# An antibody Fv against the flagellar chaperone FliS

A histidine on one helix of the target sits among tyrosines and leucines of the antibody's heavy chain and marks the middle of this site. The target is FliS, a flagellar secretion chaperone from a gammaproteobacterium. All structures and outcomes here come from computation, and none from experiment.

Target sequence: MSALALKAYRNTALDSRCEDSSKRDLVIMMYDAAIDAIRIAREHALRQERRAVNASTTRALSILSGLRETLDVEKGGSVAAHLNDFYQFLMRRLVRAGASSSTEDLAECQDLLGQVREAWAAIAPQTVGEVNRRMFVVHS

Starting Fv: VH: DVHLQESGPGLVKPSQSLSLTCYVTGYSIKSLQPWTWIRQFPGNKLEWMGYILLRVFTYYNPSLKNRISITRDTSKNQFFLKLNSVTAEDTASYYCAAGGLLLGLAAAYWGQGTTLTVSS VL: QIVLTQSPAIMSASPGEKVTLTCSASSTINTSFLYWYQQKPGSSPKLWIYSTSNLASGVPARFSGSGSGTSYSLTISSLEAEDGASYFCHQTYTKSPTFGGGTKLEIK

Structure prediction before any mutation:
Amino acid sequence: MSALALKAYRNTALDSRCEDSSKRDLVIMMYDAAIDAIRIAREHALRQERRAVNASTTRALSILSGLRETLDVEKGGSVAAHLNDFYQFLMRRLVRAGASSSTEDLAECQDLLGQVREAWAAIAPQTVGEVNRRMFVVHS
Amino acid sequence: DVHLQESGPGLVKPSQSLSLTCYVTGYSIKSLQPWTWIRQFPGNKLEWMGYILLRVFTYYNPSLKNRISITRDTSKNQFFLKLNSVTAEDTASYYCAAGGLLLGLAAAYWGQGTTLTVSS
Amino acid sequence: QIVLTQSPAIMSASPGEKVTLTCSASSTINTSFLYWYQQKPGSSPKLWIYSTSNLASGVPARFSGSGSGTSYSLTISSLEAEDGASYFCHQTYTKSPTFGGGTKLEIK
Repeated sequence: MSALALKAYRNTALDSRCEDSSKRDLVIMMYDAAIDAIRIAREHALRQERRAVNASTTRALSILSGLRETLDVEKGGSVAAHLNDFYQFLMRRLVRAGASSSTEDLAECQDLLGQVREAWAAIAPQTVGEVNRRMFVVHS
Repeated sequence: DVHLQESGPGLVKPSQSLSLTCYVTGYSIKSLQPWTWIRQFPGNKLEWMGYILLRVFTYYNPSLKNRISITRDTSKNQFFLKLNSVTAEDTASYYCAAGGLLLGLAAAYWGQGTTLTVSS
Repeated sequence: QIVLTQSPAIMSASPGEKVTLTCSASSTINTSFLYWYQQKPGSSPKLWIYSTSNLASGVPARFSGSGSGTSYSLTISSLEAEDGASYFCHQTYTKSPTFGGGTKLEIK
């Protein structure tokens, strides 16, 4: 995923004409791309293909960097601050996992990113009777 | 579904440390949630004390920063509060709580609370 | 640190009356990060209103929230006896969340 492609997602996310569901969907797409890159890195690690592990983890790192760059501190407040800390933690963990080709550490990164991805996916328009705490959403 | 319960000594002498445990059931503390401590003073004032996010990220109320420590033990599914150098002003009911990362730290699940008295 | 001021500290009203509780912030907050908690004696606080105007699960429709900037309110359109409680505003806009001092609502 190139830096230019990530800018396109960020620019769309900043476009005031985009609906909240479109913005959520773009974030989910970036999460899915990063999760897929980590999954591919795990497959290469099982085959002891170290250069391919490094390539796939670098791809995931680039996506996470783009997610950090798209954060809006004023609108996102503490949510943006915590997401930034989470991405920074994952990026540090991925650097170590890629360098050591650790399938266990790559699996942990995949799981953590998946948990937040599911929180984004649980965001929906408010409807009568929809009362899951994971569906409490910050609207701006 | 998620249940939190505080446990602690009830009474602590001035200048000592208090230690509280939050027992979590129905959910794993490995999950990416802000695992939080809040206290309520006599007179009903609420104070957010701090939380732990993942094993290594702790966020503390600046008024407590030099005295507070929040840790977790994932094997026991518990997280802990330690508050050093207590005074009578630390007498309060102490709650453990949890919210969601995307909820902006809003505590949606609360324990029952445990009263801690600092007295000679 | 953002200071939240609730006044009055104690309020009395009769069933059927419209009640408005106020919360004033020392600086501007994004409305997405302003919350209200209800607490009855002997119980822990319960999330009541989130993101200024959204009712938490099980909260009666007679409750509403509004506000922006530094001024926020919780309104009960027709007070019920069961609404007697303390109400706290809470902000999580910053990494240093704070609570208001609370308003105790007493039913006459």

Binder residues are marked HC (heavy chain) or LC (light chain), unmarked residues are the target's, and numbering is sequential along each chain. The histidine is H82, and its helix also presents D85, F86 and F89 to the HC. Another helix offers V116, A119 and W120, while the LC covers the loop from E74 to G77. Each step modifies the running best, at first the starting Fv.

## The CDRs around the site

Step 1 combines HC L102E and LC Y93H, after which the binder is predicted to hold the target far more loosely than the running best does. HC L102 packs against A119 and W120, and LC Y93 lies along E74 and G77, hydrogen bonding to the backbone at E74 and S78. The variant cannot be placed reliably, so its contacts are unknown. A carboxylate plausibly suits the nonpolar patch poorly, but either replacement could be responsible.

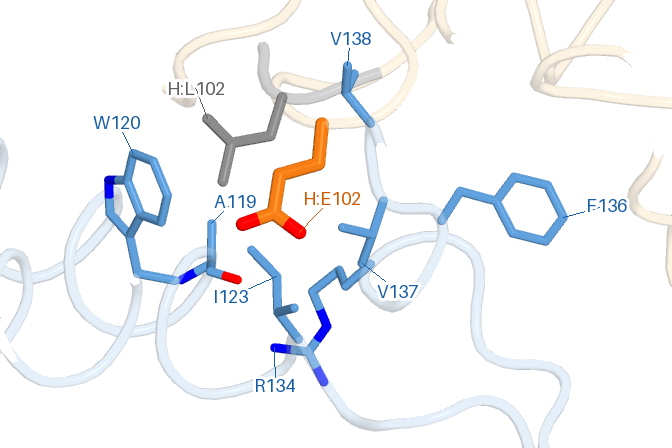
HC L102E near A119, W120 and I123, with the variant laid onto the earlier pose (old side chain gray, new one orange, target residues blue). These views use one predicted model apiece and draw its polar contacts as dashes; the text follows the consensus of the predictions, so the two can differ.

In step 2, HC L53Q with LC Y50Q may render the binder less potent at binding the target, according to the model. HC L53 in CDR-H2 packs on H82, which the glutamine only grazes, and framework position LC 50 loses a faint contact with Q126. The binder shifts, gaining a salt bridge from HC R55 to E108 but losing the hydrogen bond from HC Y59 to D85. The looser grip on the H82 helix may outweigh the gain.

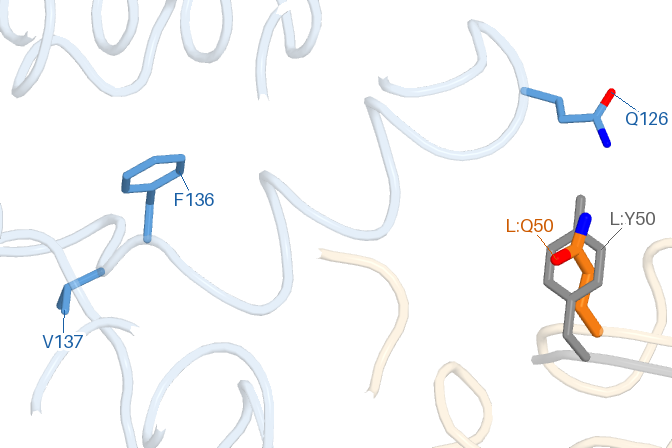
LC Y50Q with Q126, F136 and V137.

Step 3, LC S32Y with LC F33L in CDR-L1, probably gives a worse binder in the prediction. The new tyrosine reaches T127 and V131, where the serine has no lasting contact. The leucine keeps V79 but gives up the phenylalanine's packing on G76 and G77. Glycines leave their backbone open to a flat ring, which may explain the net loss.

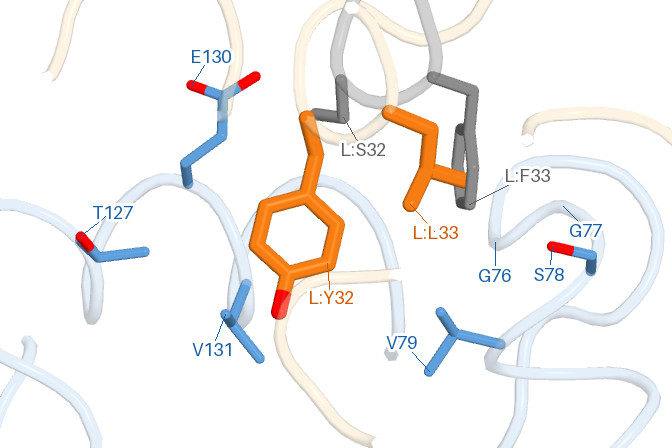
LC F33L and LC S32Y with G76, G77, V79, T127 and V131.

## CDR-H2 and the H82 helix

Step 4 modifies the binder through HC F57L, and its predicted affinity rises. The phenylalanine packs on D85 and F89, whereas the leucine merely brushes F86, so local contacts do not explain the gain. The smaller side chain may let the Fv settle differently, since the pose moves and LC K95 now packs on H82. This design becomes the running best.

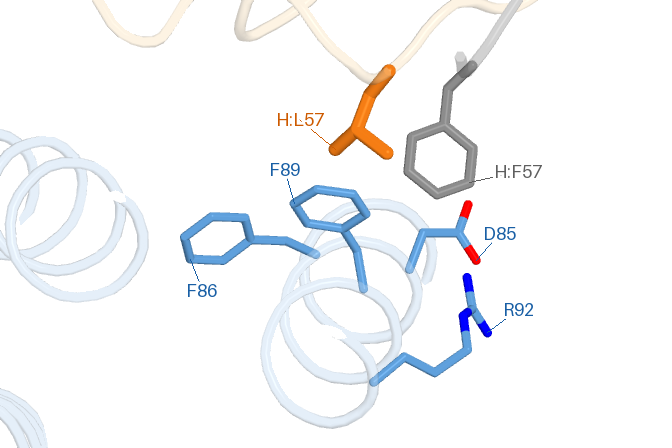
HC F57L with D85, F86 and F89.

Given HC Y59L in step 5, predicted binding drops sharply. The tyrosine packs on H82 and hydrogen bonds to D85, while the leucine makes no stable contact. In the shifted pose HC L57 reaches F89, but HC L53 and LC K95 both leave H82. A ring tipped with a hydroxyl seems to serve the histidine and the aspartate at once.

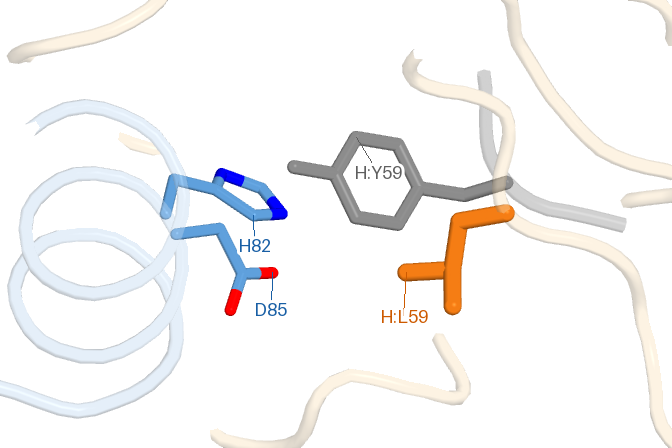
HC Y59L with H82 and D85.

After HC Y59W and LC Y93L in step 6, the binder is expected to hold on much more loosely than the running best. Tryptophan is aromatic, yet it recovers neither H82 nor D85. LC L93 keeps the backbone hydrogen bond with S78 but loses E74 and G77. The pose shifts, HC L102 slips off I123 and LC K95 leaves H82. Both tyrosines go together, so the cost cannot be divided between them.

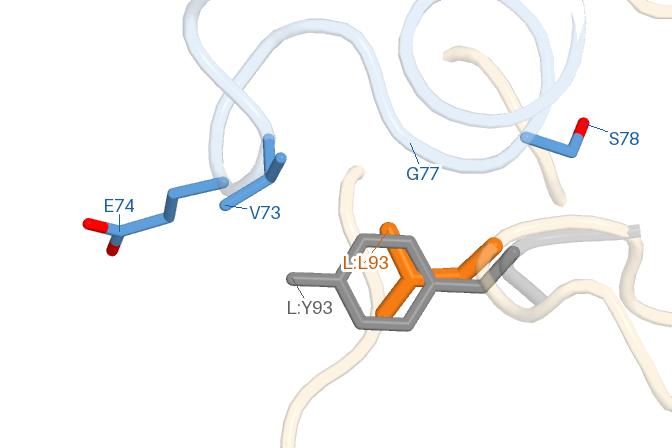
LC Y93L with E74, G77 and S78.

Step 7 pairs HC Y59K with LC F33H, which may render the binder far less potent in the model. No trustworthy pose emerges. Lysine could in principle pair with D85, but it lacks the ring that rests on H82. Histidine also puts a smaller, more polar ring where LC F33 covers G76, G77 and V79.

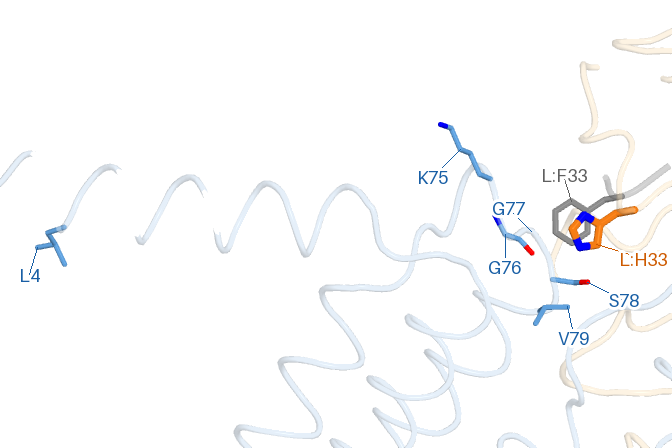
LC F33H with G76, G77 and V79.

## The glycine loop and the edges of the site

Step 8 tests LC Y93H alone, and the predicted result is probably a much worse binder. The pose moves and the backbone hydrogen bond with S78 survives, but the packing on E74 and G77 and the hydrogen bond to the E74 backbone disappear. The tyrosine's reach therefore seems important. This replacement could by itself account for step 1, leaving the effect of HC L102E unresolved.

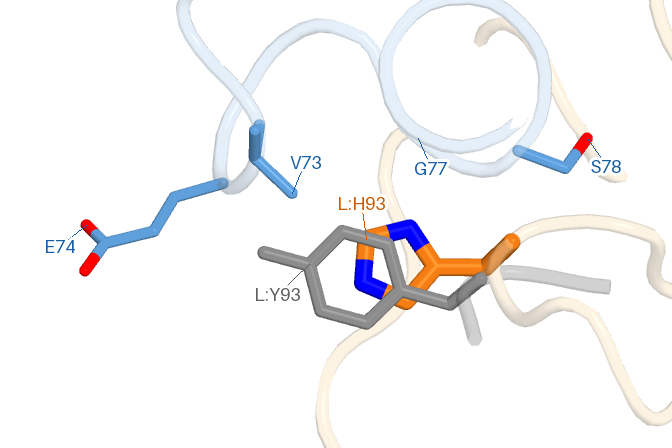
LC Y93H with E74, G77 and S78.

Step 9 modifies the binder through HC V56M and HC G99F, and its computed affinity falls. Methionine packs on F89 just as valine does, and position HC 99 in CDR-H3 has no persistent target contact before or after. The contacts leave the loss unexplained, although a bulky ring in place of glycine could disturb the loop, and the pose does shift.

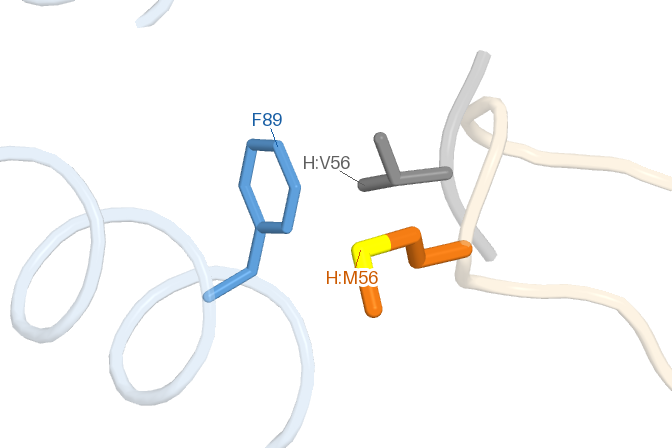
HC V56M beside F89, with the old binder laid onto the new pose.

With HC Y59V and LC Y50L in step 10, modelled binding drops. Valine loses the tyrosine's contacts with H82 and D85, and LC 50 loses a light touch on V137. As the Fv moves, HC P34 meets H82 and HC L101 meets V116, while HC L53 and LC K95 come off H82. The new contacts apparently do not make up for the missing ones.

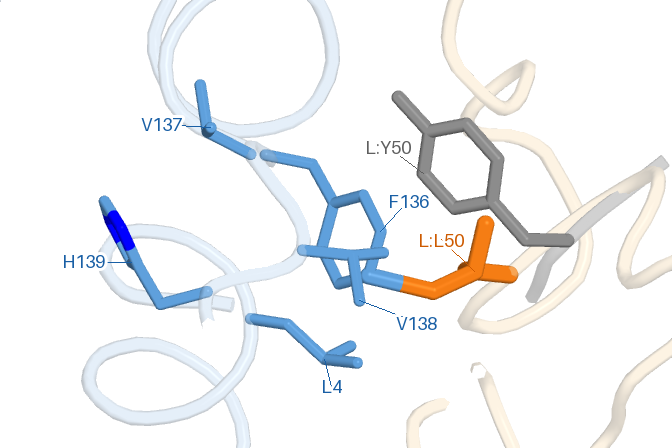
LC Y50L with L4, F136 and V137.

After LC Y50V alone in step 11, the binder is predicted to hold on about as tightly as the running best. In a shifted pose, the valine packs on M1, replacing the tyrosine's marginal contact with V137. This framework position seems to contribute little, and the replacement is not carried forward.

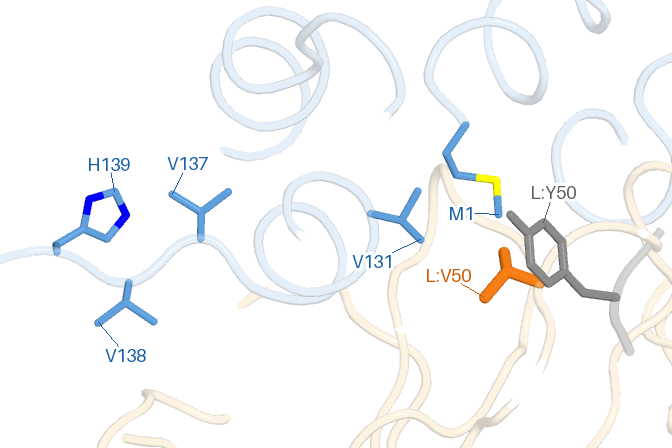
LC Y50V with M1 and V137.

## The target's termini and the core contacts

In step 12, LC S32D with LC A56L may render the binder more potent, by the prediction. Neither original residue holds a steady contact. The aspartate packs on L4 and K7 and forms a salt bridge with K7, while the leucine in CDR-L2 packs on F136 near the C terminus. The pose also changes: HC R55 pairs with D111 and LC L47 meets F136, though HC L102 leaves I123. Each new side chain suits its partner, so neither gets sole credit, and both enter the running best.

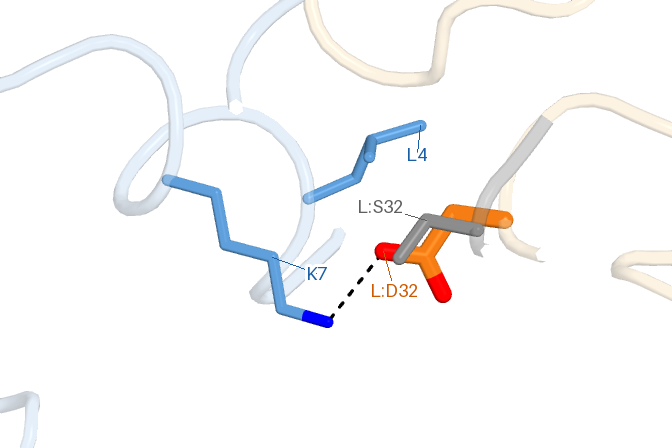
LC S32D with L4 and K7.

Step 13, LC L55N with LC Y93T, is computed to be probably a far worse binder. LC 55 loses only a glancing contact with N132. Threonine, like leucine and histidine at LC 93, keeps the backbone bond with S78 but loses E74 and G77, which is the likelier cause. The shifted Fv brings HC Y27 onto V137 and V138 but breaks the salt bridge between HC R55 and D111.

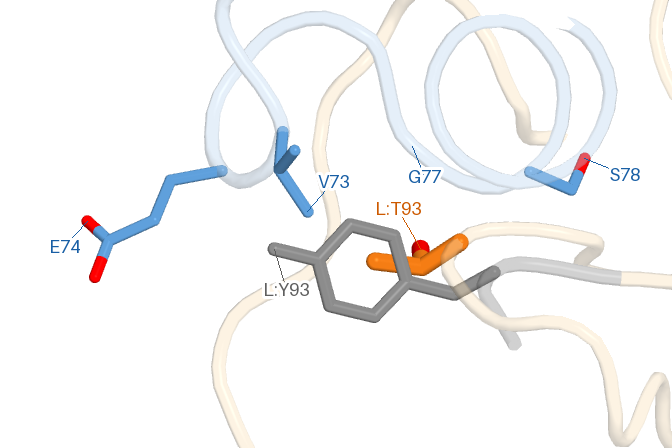
LC Y93T with E74, G77 and S78.

Step 14 modifies the binder through HC Y51P and HC L54M, and its predicted affinity falls steeply. HC Y51 packs on and hydrogen bonds to H82, and proline does neither. Methionine keeps the leucine's contact with F86 but loses L112, and the pose shifts. Proline may also distort the strand leading into CDR-H2, though the two replacements are not tested apart.

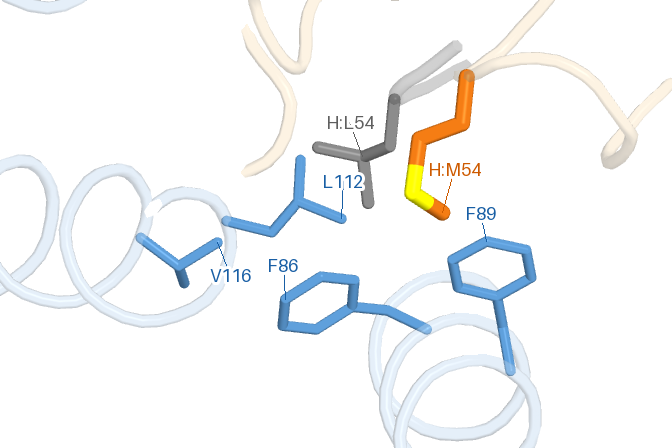
HC L54M with F86 and L112.

Given LC F33W and LC Y93P in step 15, expected binding drops a long way. The model finds no dependable placement for this variant. Both original rings lie on the glycine loop, with LC F33 also touching L4. Proline removes the tyrosine's ring and constrains a backbone that bonds to S78, so the result says little about tryptophan at LC 33.

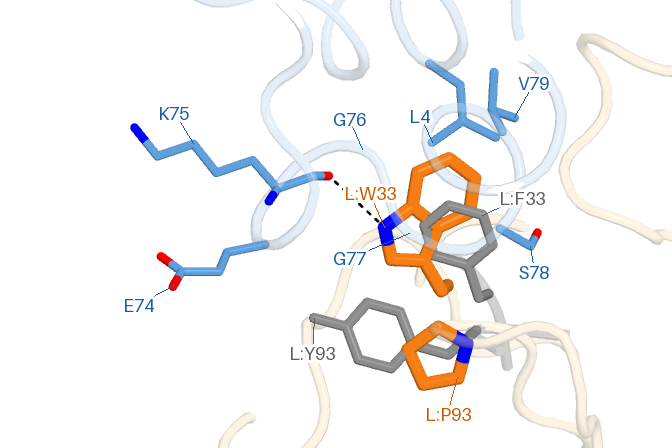
LC F33W and LC Y93P with L4, E74, G76, G77 and S78.

## CDR-H1, CDR-H3 and the central histidine

After HC P34I and HC A108K in step 16, the binder is predicted to hold the target more tightly than the running best. Neither new residue touches the target steadily, and the alanine's packing on F136 is lost. HC L54 gains Q115, while HC L32 leaves Q115 and V116 and HC L53 leaves H82. These contacts do not explain the gain, which may come from changes in loop shape. Both replacements are carried forward.

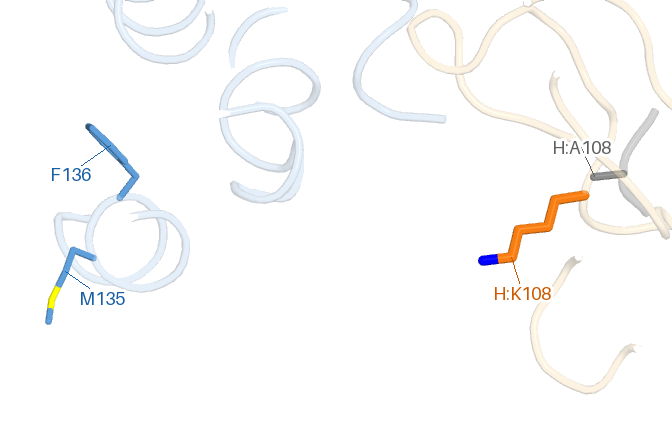
HC A108K with M135 and F136.

In step 17, HC Y51F with LC Y50H may leave the binder about equally potent in the model. Phenylalanine keeps the packing on H82 without the hydrogen bond, and LC 50 stays clear of the target. Set beside step 14, this suggests that the ring at HC 51 matters more than its hydroxyl. The running best is unchanged.

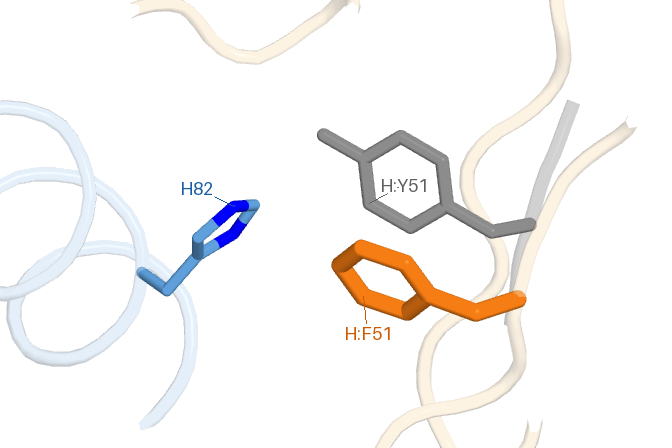
HC Y51F with H82.

## The final design and what FliS wants

The best design overall comes from step 16 and carries HC P34I, HC F57L, HC A108K, LC S32D and LC A56L. It is predicted to bind far better than the starting Fv, with a confidently modelled interface.

Final Fv: VH: DVHLQESGPGLVKPSQSLSLTCYVTGYSIKSLQIWTWIRQFPGNKLEWMGYILLRVLTYYNPSLKNRISITRDTSKNQFFLKLNSVTAEDTASYYCAAGGLLLGLAAKYWGQGTTLTVSS VL: QIVLTQSPAIMSASPGEKVTLTCSASSTINTDFLYWYQQKPGSSPKLWIYSTSNLLSGVPARFSGSGSGTSYSLTISSLEAEDGASYFCHQTYTKSPTFGGGTKLEIK

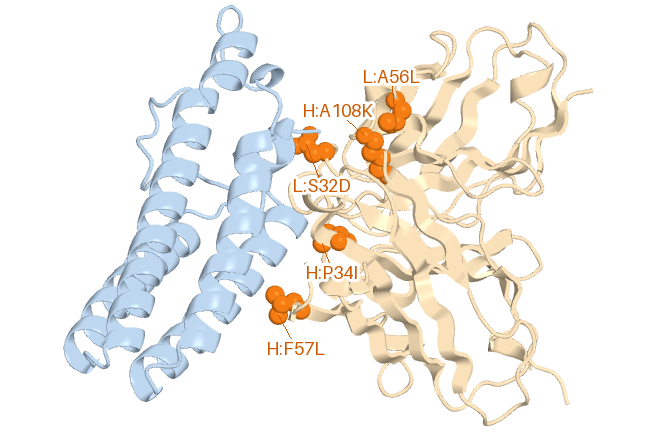
The final complex, with the target pale blue, the binder pale orange and side chains that differ from the start as orange spheres.

The predictions favor tyrosine at HC 59, against H82 and D85, and at LC 93, along the glycine loop. They also favor keeping an aromatic ring at HC 51 and, on weaker evidence, phenylalanine at LC 33. Aliphatic side chains cover the nonpolar surface: HC L54, HC V56 and HC L57 lie around F86, F89 and L112, and HC L101 and HC L102 around V116, A119 and W120. At HC 57, leucine is preferred to phenylalanine.

Around this core, the favored design matches charges, with LC D32 on K7, LC K95 on D85, and HC R55 on E108 and D111. LC 50 tolerates some variation. The main thing to avoid is giving up ring contacts on H82 or the glycine loop, since the contacts gained elsewhere in such variants do not make up the predicted loss.